How does a small antibody domain hold on to a protein surface that is greasy in one strip and charged all around it? The target here is HypA, a hydrogenase maturation factor from Acidobacteriaceae, from a family that helps supply nickel to hydrogenase enzymes. The site combines a helix carrying a glutamate and an arginine with strands where leucine, alanine, phenylalanine and valine lie close to acidic and basic residues. A binder has to cover the nonpolar strip, make use of the strand's backbone, and avoid setting like charges against each other.

Target sequence: MHEVGIANAILEAAQTEVARLAGTRLTRVGVRIGVLSGVDIDALEFALAALRKGTELEKIDVELQKCPRRNRCAKCGCEFETDLYSEPCPSCANEQVQLIGGEELELAFVEVDEA

The binder is a nanobody, a single antibody domain, numbered here straight along its chain.

Starting binder sequence: QVQLQESGGGLVQAGGSLRLSCAASGSKLNIKEMGWYRQAPGKQRELVAAIISTGVEIYANSVKGRFTISRDNAANTVYLQMNSLKPEDTAVYYCNVVASVGDEEEKEYWGQGTQVTVSS

The two are predicted to dock like this:
């Protein structure tokens, strides 16, 4: 995983959304990072800071949202977080669970102010 | 063509909550963005929040942490959950939709507006 390339794509996506909104400026960016994404959080933070240095984005706030592993029970639909790769549904004890969270690597939100 | 049906406004005490909804309908509607703007008396209309087709949420700083936008893609409906309401949030809230119909170019569509009044 190349965190510099990921950081660049995130910043470009955020700037694209702000450019569509006349008279606004970017103030904050939120990014979802799943625990199963394979991304080194510290490396990503460093890359984001390096890419912003000396640019109009240098002073924006960047929020990295760590997303836990989440499963859904195939039988009852219960959704739950887990640290374990194999854990039955806490509601009905069914062992067939589906991964529904933990692999995120995406822009979640932007915040804007009047320019 | 495109019809927007807004609901959920009203009078609420400061600190209270309201949930706005806006359903877009139309034949061969391709929605790119949905959201809300608001206009208080004597002020210009301002962005509150929007959500684009990729799922990215956009918020004005004035509502961050208090308002949450969400979308039901199957129903072409956008929701604005407004918590911790303040008298300063008093305004007419307008649904805004950016969409194309069939092969036509994208256009902006506006709702009729929903009054939100927050009493102190």
């Amino acid at each position: 995983m190349h965190e510099v390339g990921i950081a660049n794509a995130i910043l470009e996506a955020a700037q694209t959304e702000v450019a569509r909104l006349a008279g606004t400026r970017l103030t904050r960016v939120g990014v979802r990072i799943g625990v199963l994404s394979g991304v080194d959080i510290d490396a990503l933070e460093f890359a984001l800071a390096a890419l912003r240095k000396g640019t109009e984005l240098e002073k924006i706030d960047v929020e990295l949202q760590k997303c836990p592993r989440r499963n859904r029970c195939a039988k009852c639909g219960c959704e739950f977080e887990t640290d374990l790769y194999s854990e039955p549904c806490p509601s009905c004890a069914n062992e067939q669970v589906q991964l529904i969270g933990g692999e995120e690597l995406e822009l979640a939100f932007v915040e804007v102010d009047e320019a | 063509q495109v019809q927007l049906q807004e609901s959920g406004g009203g009078l609420v005490q400061a600190g209270g909550s309201l949930r706005l909804s806006c359903a877009a309908s139309g034949s061969k509607l391709n929605i790119k963005e949905m959201g809300w703007y608001r206009q208080a008396p004597g002020k210009q209309r301002e962005l509150v929040a929007a959500i684009i087709s990729t799922g990215v949420e956009i918020y004005a700083n004035s509502v961050k942490g208090r308002f949450t936008i969400s979308r039901d893609n199957a129903a072409n409906t956008v929701y604005l959950q407004m918590n911790s309401l303040k008298p300063e949030d008093t305004a007419v809230y307008y649904c805004n939709v950016v969409a194309s119909v069939g092969d036509e170019e994208e256009k902006e569509y506006w709702g009729q507006g929903t009054q939100v009044t927050v009493s102190s």

All the structures are computed, and every change in binding is a forecast, not a measurement.

In the starting model, the second binding loop (CDR2) does most of the work. Binder Glu57 and Tyr59 form backbone-to-backbone hydrogen bonds with the target strand, Glu57 at Ala108 and Val110, Tyr59 at Val110 and Val112. Binder Ile58 rests against target Leu21 and Val110, Ile52 against Glu17, and Val56 against Leu107. In the first loop (CDR1), binder Glu33 forms a salt bridge with target Arg20, while binder Lys32 sits near that same arginine with the same charge. In the framework, binder Asn61 hydrogen-bonds to Thr27 and Val112, and Lys64 forms a salt bridge with Glu111. This is the first working design. Each step changes the working design, and a mutation is carried forward only if it is predicted to improve binding.

How does Glu57Gly alter the way the binder recognises the target?

Prediction: Recognition worsens, by a plain margin. Glu57 sits in CDR2, where its backbone bonds to target Ala108 and Val110. Gly57 keeps the bond to Val110 but loses the one to Ala108. Glycine has no side chain and is unusually flexible, which may make this stretch of loop harder to hold against the strand. Glu57 stays in the working design.

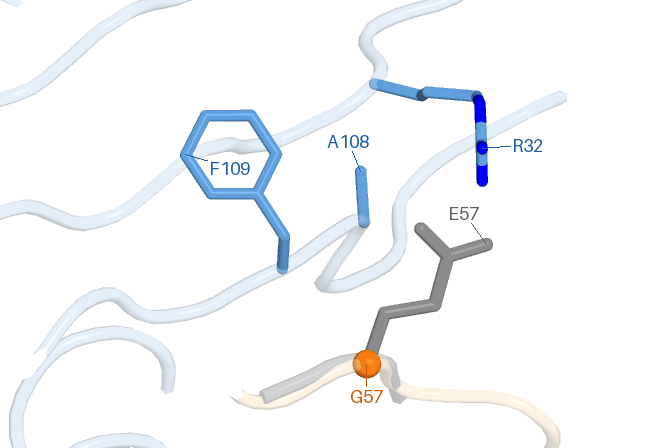
Close-up of Glu57Gly with target Arg32, Ala108 and Phe109; the old side chain is gray, the new one orange and the target's residues blue. These views use one predicted model apiece and draw its polar contacts as dashes; a bond that most other predictions lack is treated as absent in the text.

True or false: the Ile58Trp variant would outperform the working design in binding the target.

Prediction: False, it would underperform, and by a large margin. Ile58, in CDR2, lies against target Leu21 and Val110, a nonpolar side chain on nonpolar neighbours. With Trp58 the model finds no placement it can trust, so there are no new contacts to interpret. Tryptophan is also nonpolar in large part but far bulkier, so size is the likelier problem. Ile58 remains.

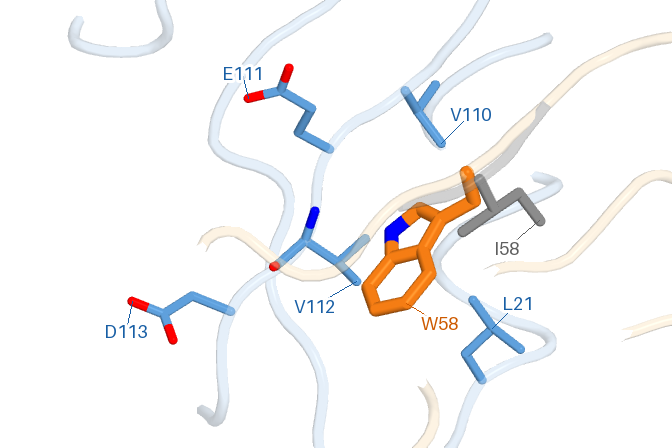
Close-up of Ile58Trp, with the variant laid onto the earlier design's pose, beside target Leu21, Val110, Glu111, Val112 and Asp113.

If you tried Lys32Trp in the binder, what outcome for binding would you anticipate?

Prediction: Essentially no change. Lys32, in CDR1, sits near target Arg20, positive beside positive. Trp32 removes that mismatch but makes no lasting contact with the target in its place. The modest gain from losing a repulsion may simply be too small to show. With no predicted advantage, the mutation is not kept, and Lys32 stays.

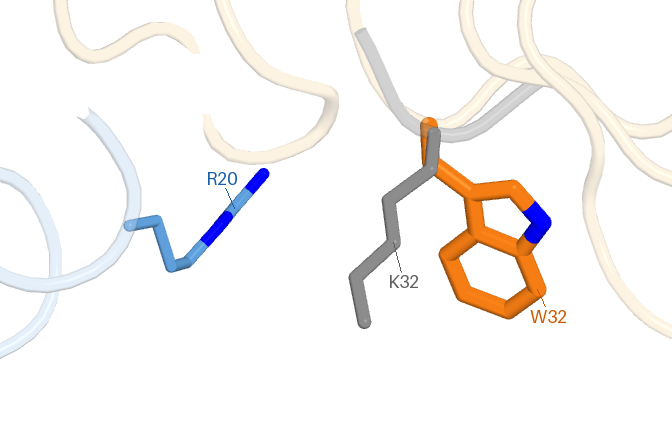
Close-up of Lys32Trp with target Arg20.

How does Ile58Leu look for binding?

Prediction: Poor; binding is expected to deteriorate sharply. This is a gentle swap on paper, since leucine and isoleucine are both nonpolar and equal in atom count. Yet the contacts of Ile58 with target Leu21 and Val110 are not replaced by any reliable arrangement. Because greasiness and size barely change, the shape of the side chain is the plausible culprit: isoleucine branches next to the backbone, leucine one carbon further out. The working design keeps Ile58.

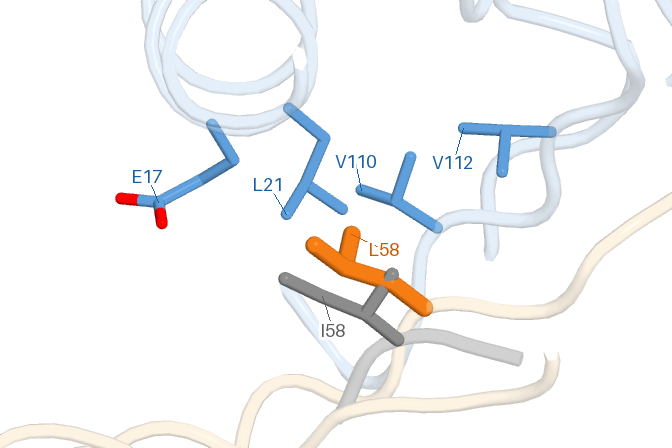
Close-up of Ile58Leu with target Glu17, Leu21, Val110 and Val112.

What happens to binding in the Ile52Glu variant?

Prediction: It likely goes down, and a long way. Ile52, in CDR2, rests against target Glu17. In the variant the binder adopts a different pose, and Glu52 now lies against target Phe46, outside the original site. An acid placed next to Glu17 would meet a matching negative charge, which may help explain why the original arrangement is abandoned. Ile52 is retained.

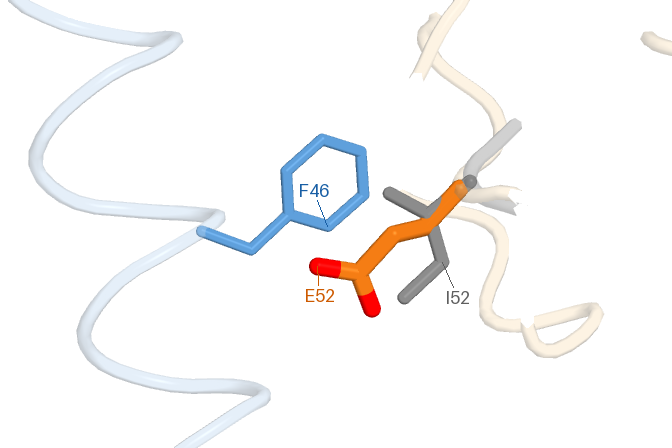
Close-up of Ile52Glu, with the old binder laid onto the new pose, beside target Phe46.

How does Ile58Phe alter the way the binder recognises the target?

Prediction: Recognition worsens severely. Ile58 gives up its nonpolar contacts with target Leu21 and Val110, and Phe58 has no dependable position in the model. Phenylalanine is fully nonpolar, so greasiness alone does not satisfy this spot; its flat, larger ring is probably a poor match for the space isoleucine fills. Ile58 stays once more.

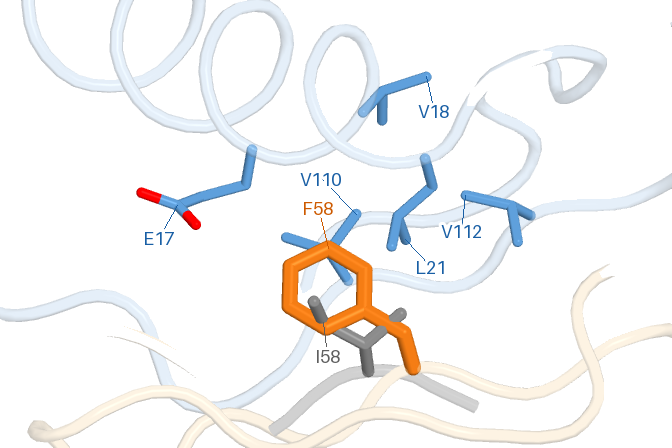
Close-up of Ile58Phe with target Glu17, Val18, Leu21, Val110 and Val112.

True or false: the Glu57Asp variant would outperform the working design in binding the target.

Prediction: False, it would underperform by a wide margin. Aspartate carries the same negative charge as glutamate on a side chain one carbon shorter. Even so, the backbone bonds from Glu57 to target Ala108 and Val110 give way to a model with no trustworthy pose. Charge is conserved, so the shorter side chain is the difference to suspect, though the contacts cannot show how it matters. Glu57 is still in place.

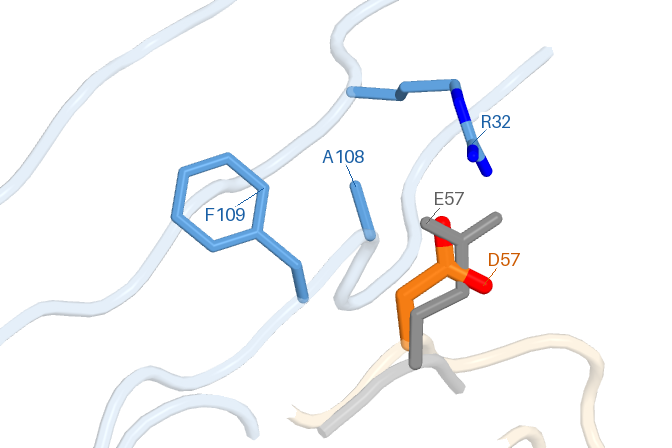
Close-up of Glu57Asp with target Arg32, Ala108 and Phe109.

If you tried Ile52Trp in the binder, what outcome for binding would you anticipate?

Prediction: A decline, and a large one. On contacts alone this is surprising. Ile52 only rests against target Glu17, whereas Trp52 hydrogen-bonds to Glu17 and also lies against Arg20. The listed contacts therefore do not explain the loss; one possibility is that so large a side chain costs more to accommodate than its new contacts repay. Ile52 is kept.

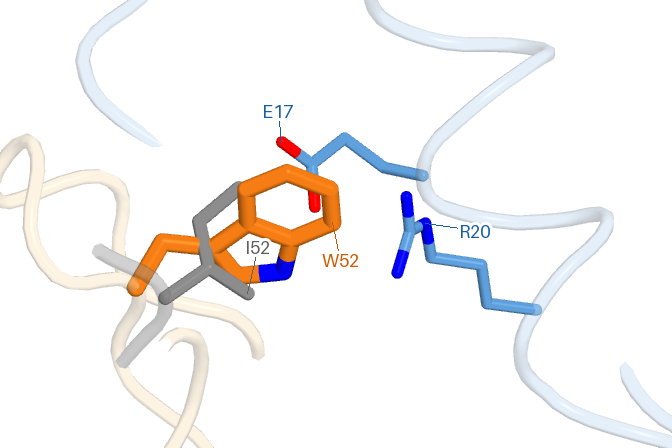
Close-up of Ile52Trp with target Glu17 and Arg20.

How does Tyr59Ile look for binding?

Prediction: Promising: binding is expected to improve by a plain margin. Residue 59, in CDR2, bonds through its backbone to target Val110 and Val112, and those bonds survive the swap. Elsewhere, binder Asn61 gains a hydrogen bond to target Asp113. The model shows no direct side-chain contact for Ile59, so the cause is uncertain, but a compact, fully nonpolar residue may suit this position better than a large ring with a polar hydroxyl. Tyr59Ile is carried forward, and the working design now has Ile59.

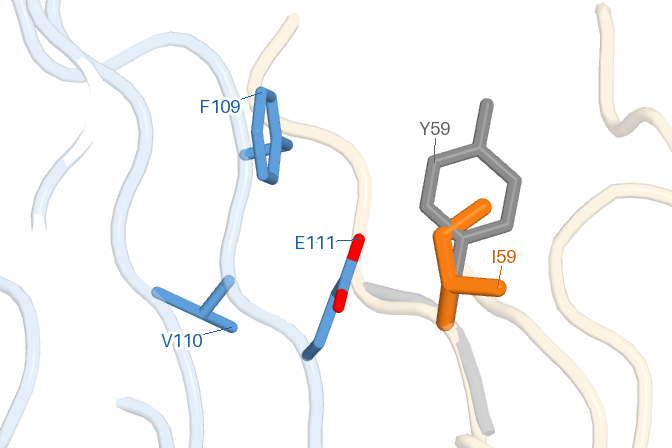
Close-up of Tyr59Ile with target Phe109, Val110 and Glu111.

What happens to binding in the Ile59Thr variant?

Prediction: It likely goes down, by a plain margin. Thr59 makes the same backbone bonds to target Val110 and Val112 as Ile59 does, so the bonding pattern cannot account for the loss. Threonine also branches next to the backbone, but it is smaller and carries a hydroxyl. The reduced nonpolar surface is a reasonable suspect. Ile59 stays in the working design.

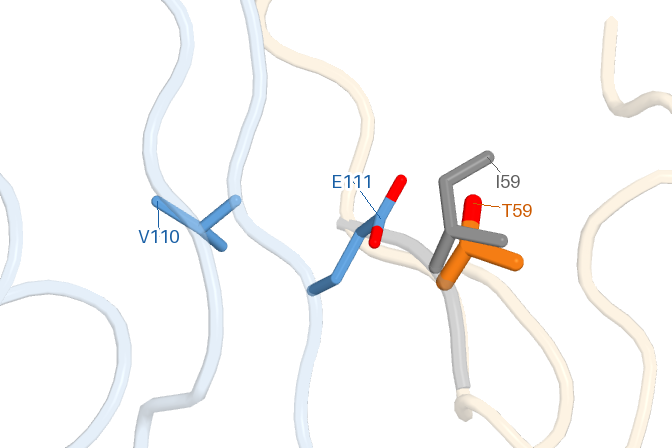
Close-up of Ile59Thr with target Val110 and Glu111.

How does Ile52Tyr, made alongside Ile59, alter the way the binder recognises the target?

Prediction: Recognition worsens markedly. Tyr52 keeps the contact of Ile52 with target Glu17 and adds a hydrogen bond to it. Meanwhile binder Val56 loses its contact with target Phe109, which the working design had. A bulky ring at 52 may disturb the way the rest of the loop sits, and the added hydrogen bond evidently does not compensate in the prediction. Ile52 remains.

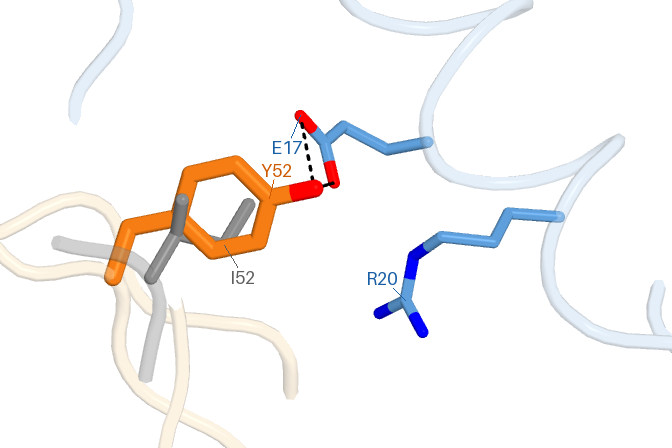
Close-up of Ile52Tyr with target Glu17 and Arg20.

True or false: with Ile59 now in place, the Ile58Leu variant would outperform the working design in binding the target.

Prediction: False, it would underperform, again by a large margin. In this background Ile58 touches target Leu21, Val110 and Val112, one more residue than at the start. Leu58 again leaves the model without a pose to rely on. The neighbouring change at 59 does not rescue leucine, which fits the idea that the side chain's shape matters here as well as its nonpolar character. Ile58 stays.

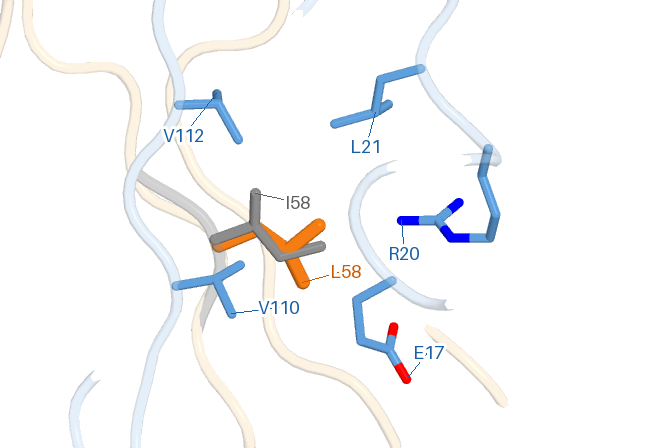
Close-up of Ile58Leu with target Glu17, Arg20, Leu21, Val110 and Val112.

If you tried Ile59Ala in the binder, what outcome for binding would you anticipate?

Prediction: A decline, and a steep one. Ala59 still makes both backbone bonds, to target Val110 and Val112, just as Ile59 does. Alanine is nonpolar but very small, so the likely loss is bulk. Threonine, intermediate in size, was predicted to do less harm than this, which is consistent with that reading. The working design keeps Ile59.

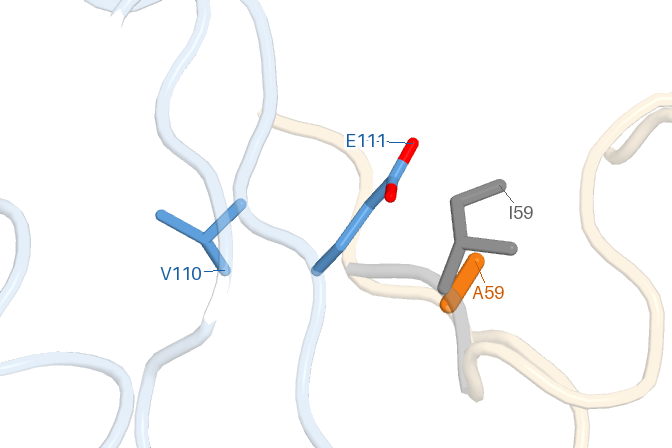
Close-up of Ile59Ala with target Val110 and Glu111.

How does Glu57Leu look for binding?

Prediction: Promising: binding is expected to improve by a plain margin. Leu57 preserves the backbone bonds to target Ala108 and Val110, and its side chain adds a contact with target Phe109 that Glu57 lacked. A nonpolar side chain beside an aromatic ring is a natural pairing, and probably a better use of this position than a charged one. Merely removing the charge is not enough, since glycine was predicted to do worse. Glu57Leu is carried forward, joining Ile59.

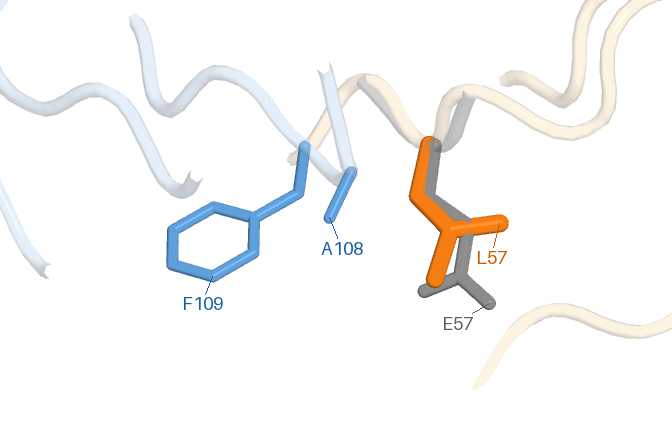
Close-up of Glu57Leu with target Ala108 and Phe109.

What happens to binding in the Ile52Tyr variant, now that the working design has both Leu57 and Ile59?

Prediction: It likely goes down, and far. Tyr52 hydrogen-bonds to target Glu17 and Arg20 while still lying against Glu17. Binder Glu33 is no longer close to the like-charged Glu17, but Lys32 comes near Arg20, positive to positive, and Val56 again loses target Phe109. The mix of gains and losses does not settle the cause, though a side chain too large for the position remains plausible. Ile52 is kept.

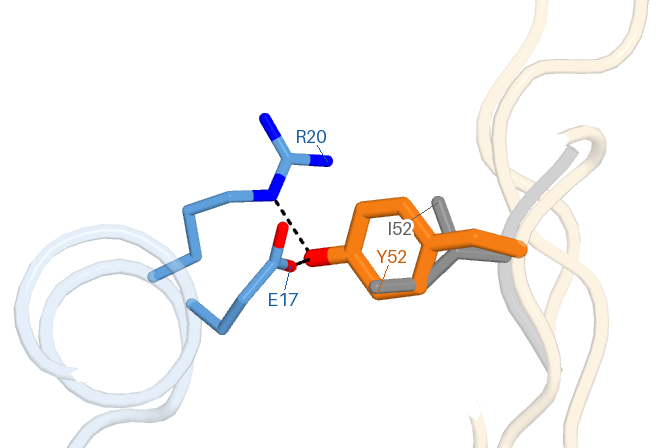
Close-up of Ile52Tyr with target Glu17 and Arg20.

How does Gly55Val alter the way the binder recognises the target?

Prediction: Recognition worsens drastically. Gly55, in CDR2, makes only slight contact with target Ala108, so it might seem free to change. With Val55, however, the model reaches no convincing pose. Glycine is the smallest residue, and a branched side chain may need room that this part of the loop does not have. Gly55 stays.

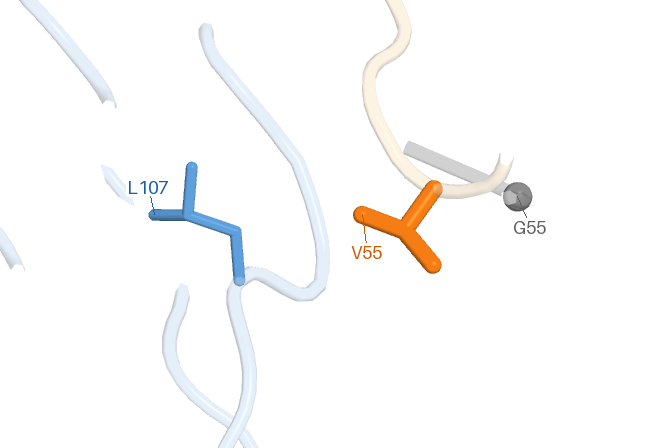
Close-up of Gly55Val with target Leu107.

True or false: the Glu33Asn variant would outperform the working design in binding the target.

Prediction: False, the two would tie. Glu33, in CDR1, has a foot in both camps: it forms a salt bridge with target Arg20 but also sits near target Glu17, negative to negative. Neutral Asn33 gives up both and keeps only a faint touch on Arg20, while binder Lys32 moves close to that arginine. The lost attraction and the relieved repulsion may roughly cancel. The mutation is not kept, so Glu33 stays.

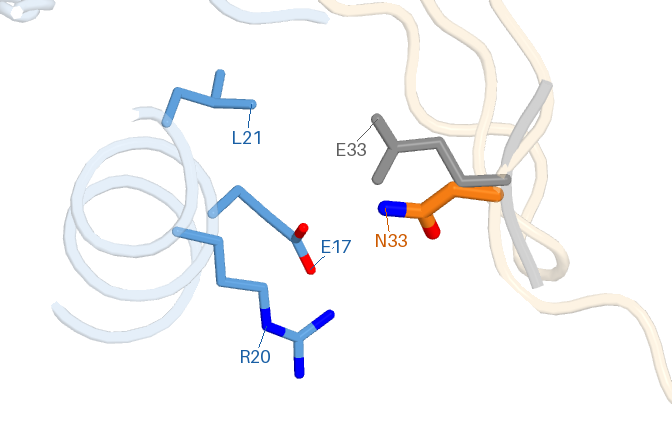
Close-up of Glu33Asn with target Glu17, Arg20 and Leu21.

If you tried Glu33Arg in the binder, what outcome for binding would you anticipate?

Prediction: An improvement, by a plain margin. The salt bridge to target Arg20 disappears, and so does the closeness of two negative charges at target Glu17. Arg33 instead lies against target Leu21. Arginine's side chain has a long nonpolar stretch before its charged end, which may let it cover a leucine in a way that glutamate and asparagine do not. Glu33Arg is carried forward.

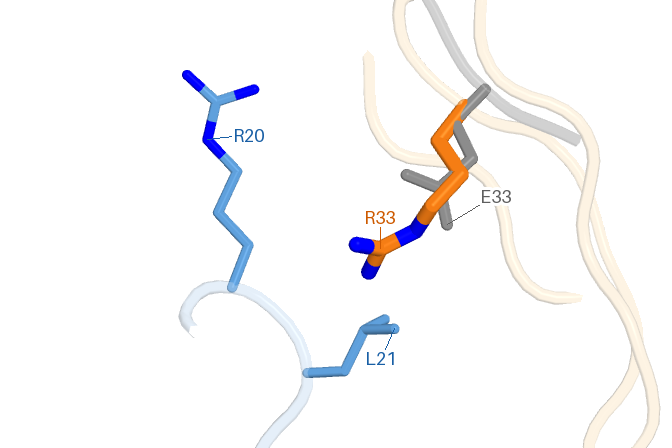
Close-up of Glu33Arg with target Arg20 and Leu21.

The best design overall is therefore the starting nanobody with Glu33Arg/Glu57Leu/Tyr59Ile. It is predicted to bind far better than the start, with a confidently modelled interface; whether it really binds is unknown.

Final binder sequence: QVQLQESGGGLVQAGGSLRLSCAASGSKLNIKRMGWYRQAPGKQRELVAAIISTGVLIIANSVKGRFTISRDNAANTVYLQMNSLKPEDTAVYYCNVVASVGDEEEKEYWGQGTQVTVSS

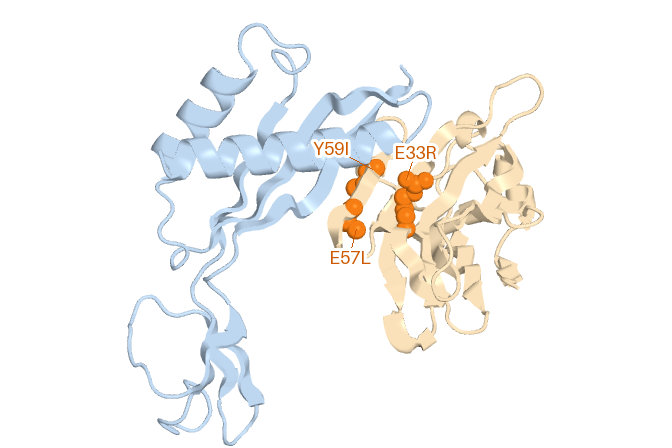
The whole final complex, with the target in pale blue, the binder in pale orange, and the side chains that differ from the start, at 33, 57 and 59, as orange spheres.

What does this target want from a binder? The predictions favor a CDR2 that pairs its backbone with the target strand at Ala108, Val110 and Val112, and presents well-fitted nonpolar side chains around it.

Position 58 is the strictest: isoleucine against target Leu21, Val110 and Val112, with leucine, phenylalanine and tryptophan all predicted to be far worse. Position 52 also favors isoleucine, beside target Glu17. An acid there is best avoided, and so are tryptophan and tyrosine, even though they gain hydrogen bonds. Position 55 favors glycine over valine, the only alternative tried.

At 57, leucine is favored because it keeps the backbone bonds and reaches target Phe109; glycine and aspartate look like poor choices. At 59, a sizeable nonpolar side chain is favored: isoleucine is predicted to beat tyrosine, threonine and alanine, although the contacts do not show exactly why.

CDR1 is more forgiving. Position 33 favors arginine, lying against target Leu21, over glutamate or asparagine, while tryptophan for lysine at 32 makes no predicted difference. In the framework, Asn61 and Lys64 hold polar and charged contacts with target Thr27, Asp113 and Glu111 in the final model, but neither was varied, so their importance is untested.

The broader lesson is that counting contacts can mislead. Here, the predictions reward side chains that fit the nonpolar strip and leave the backbone pairing intact, more than extra hydrogen bonds gained by adding bulk.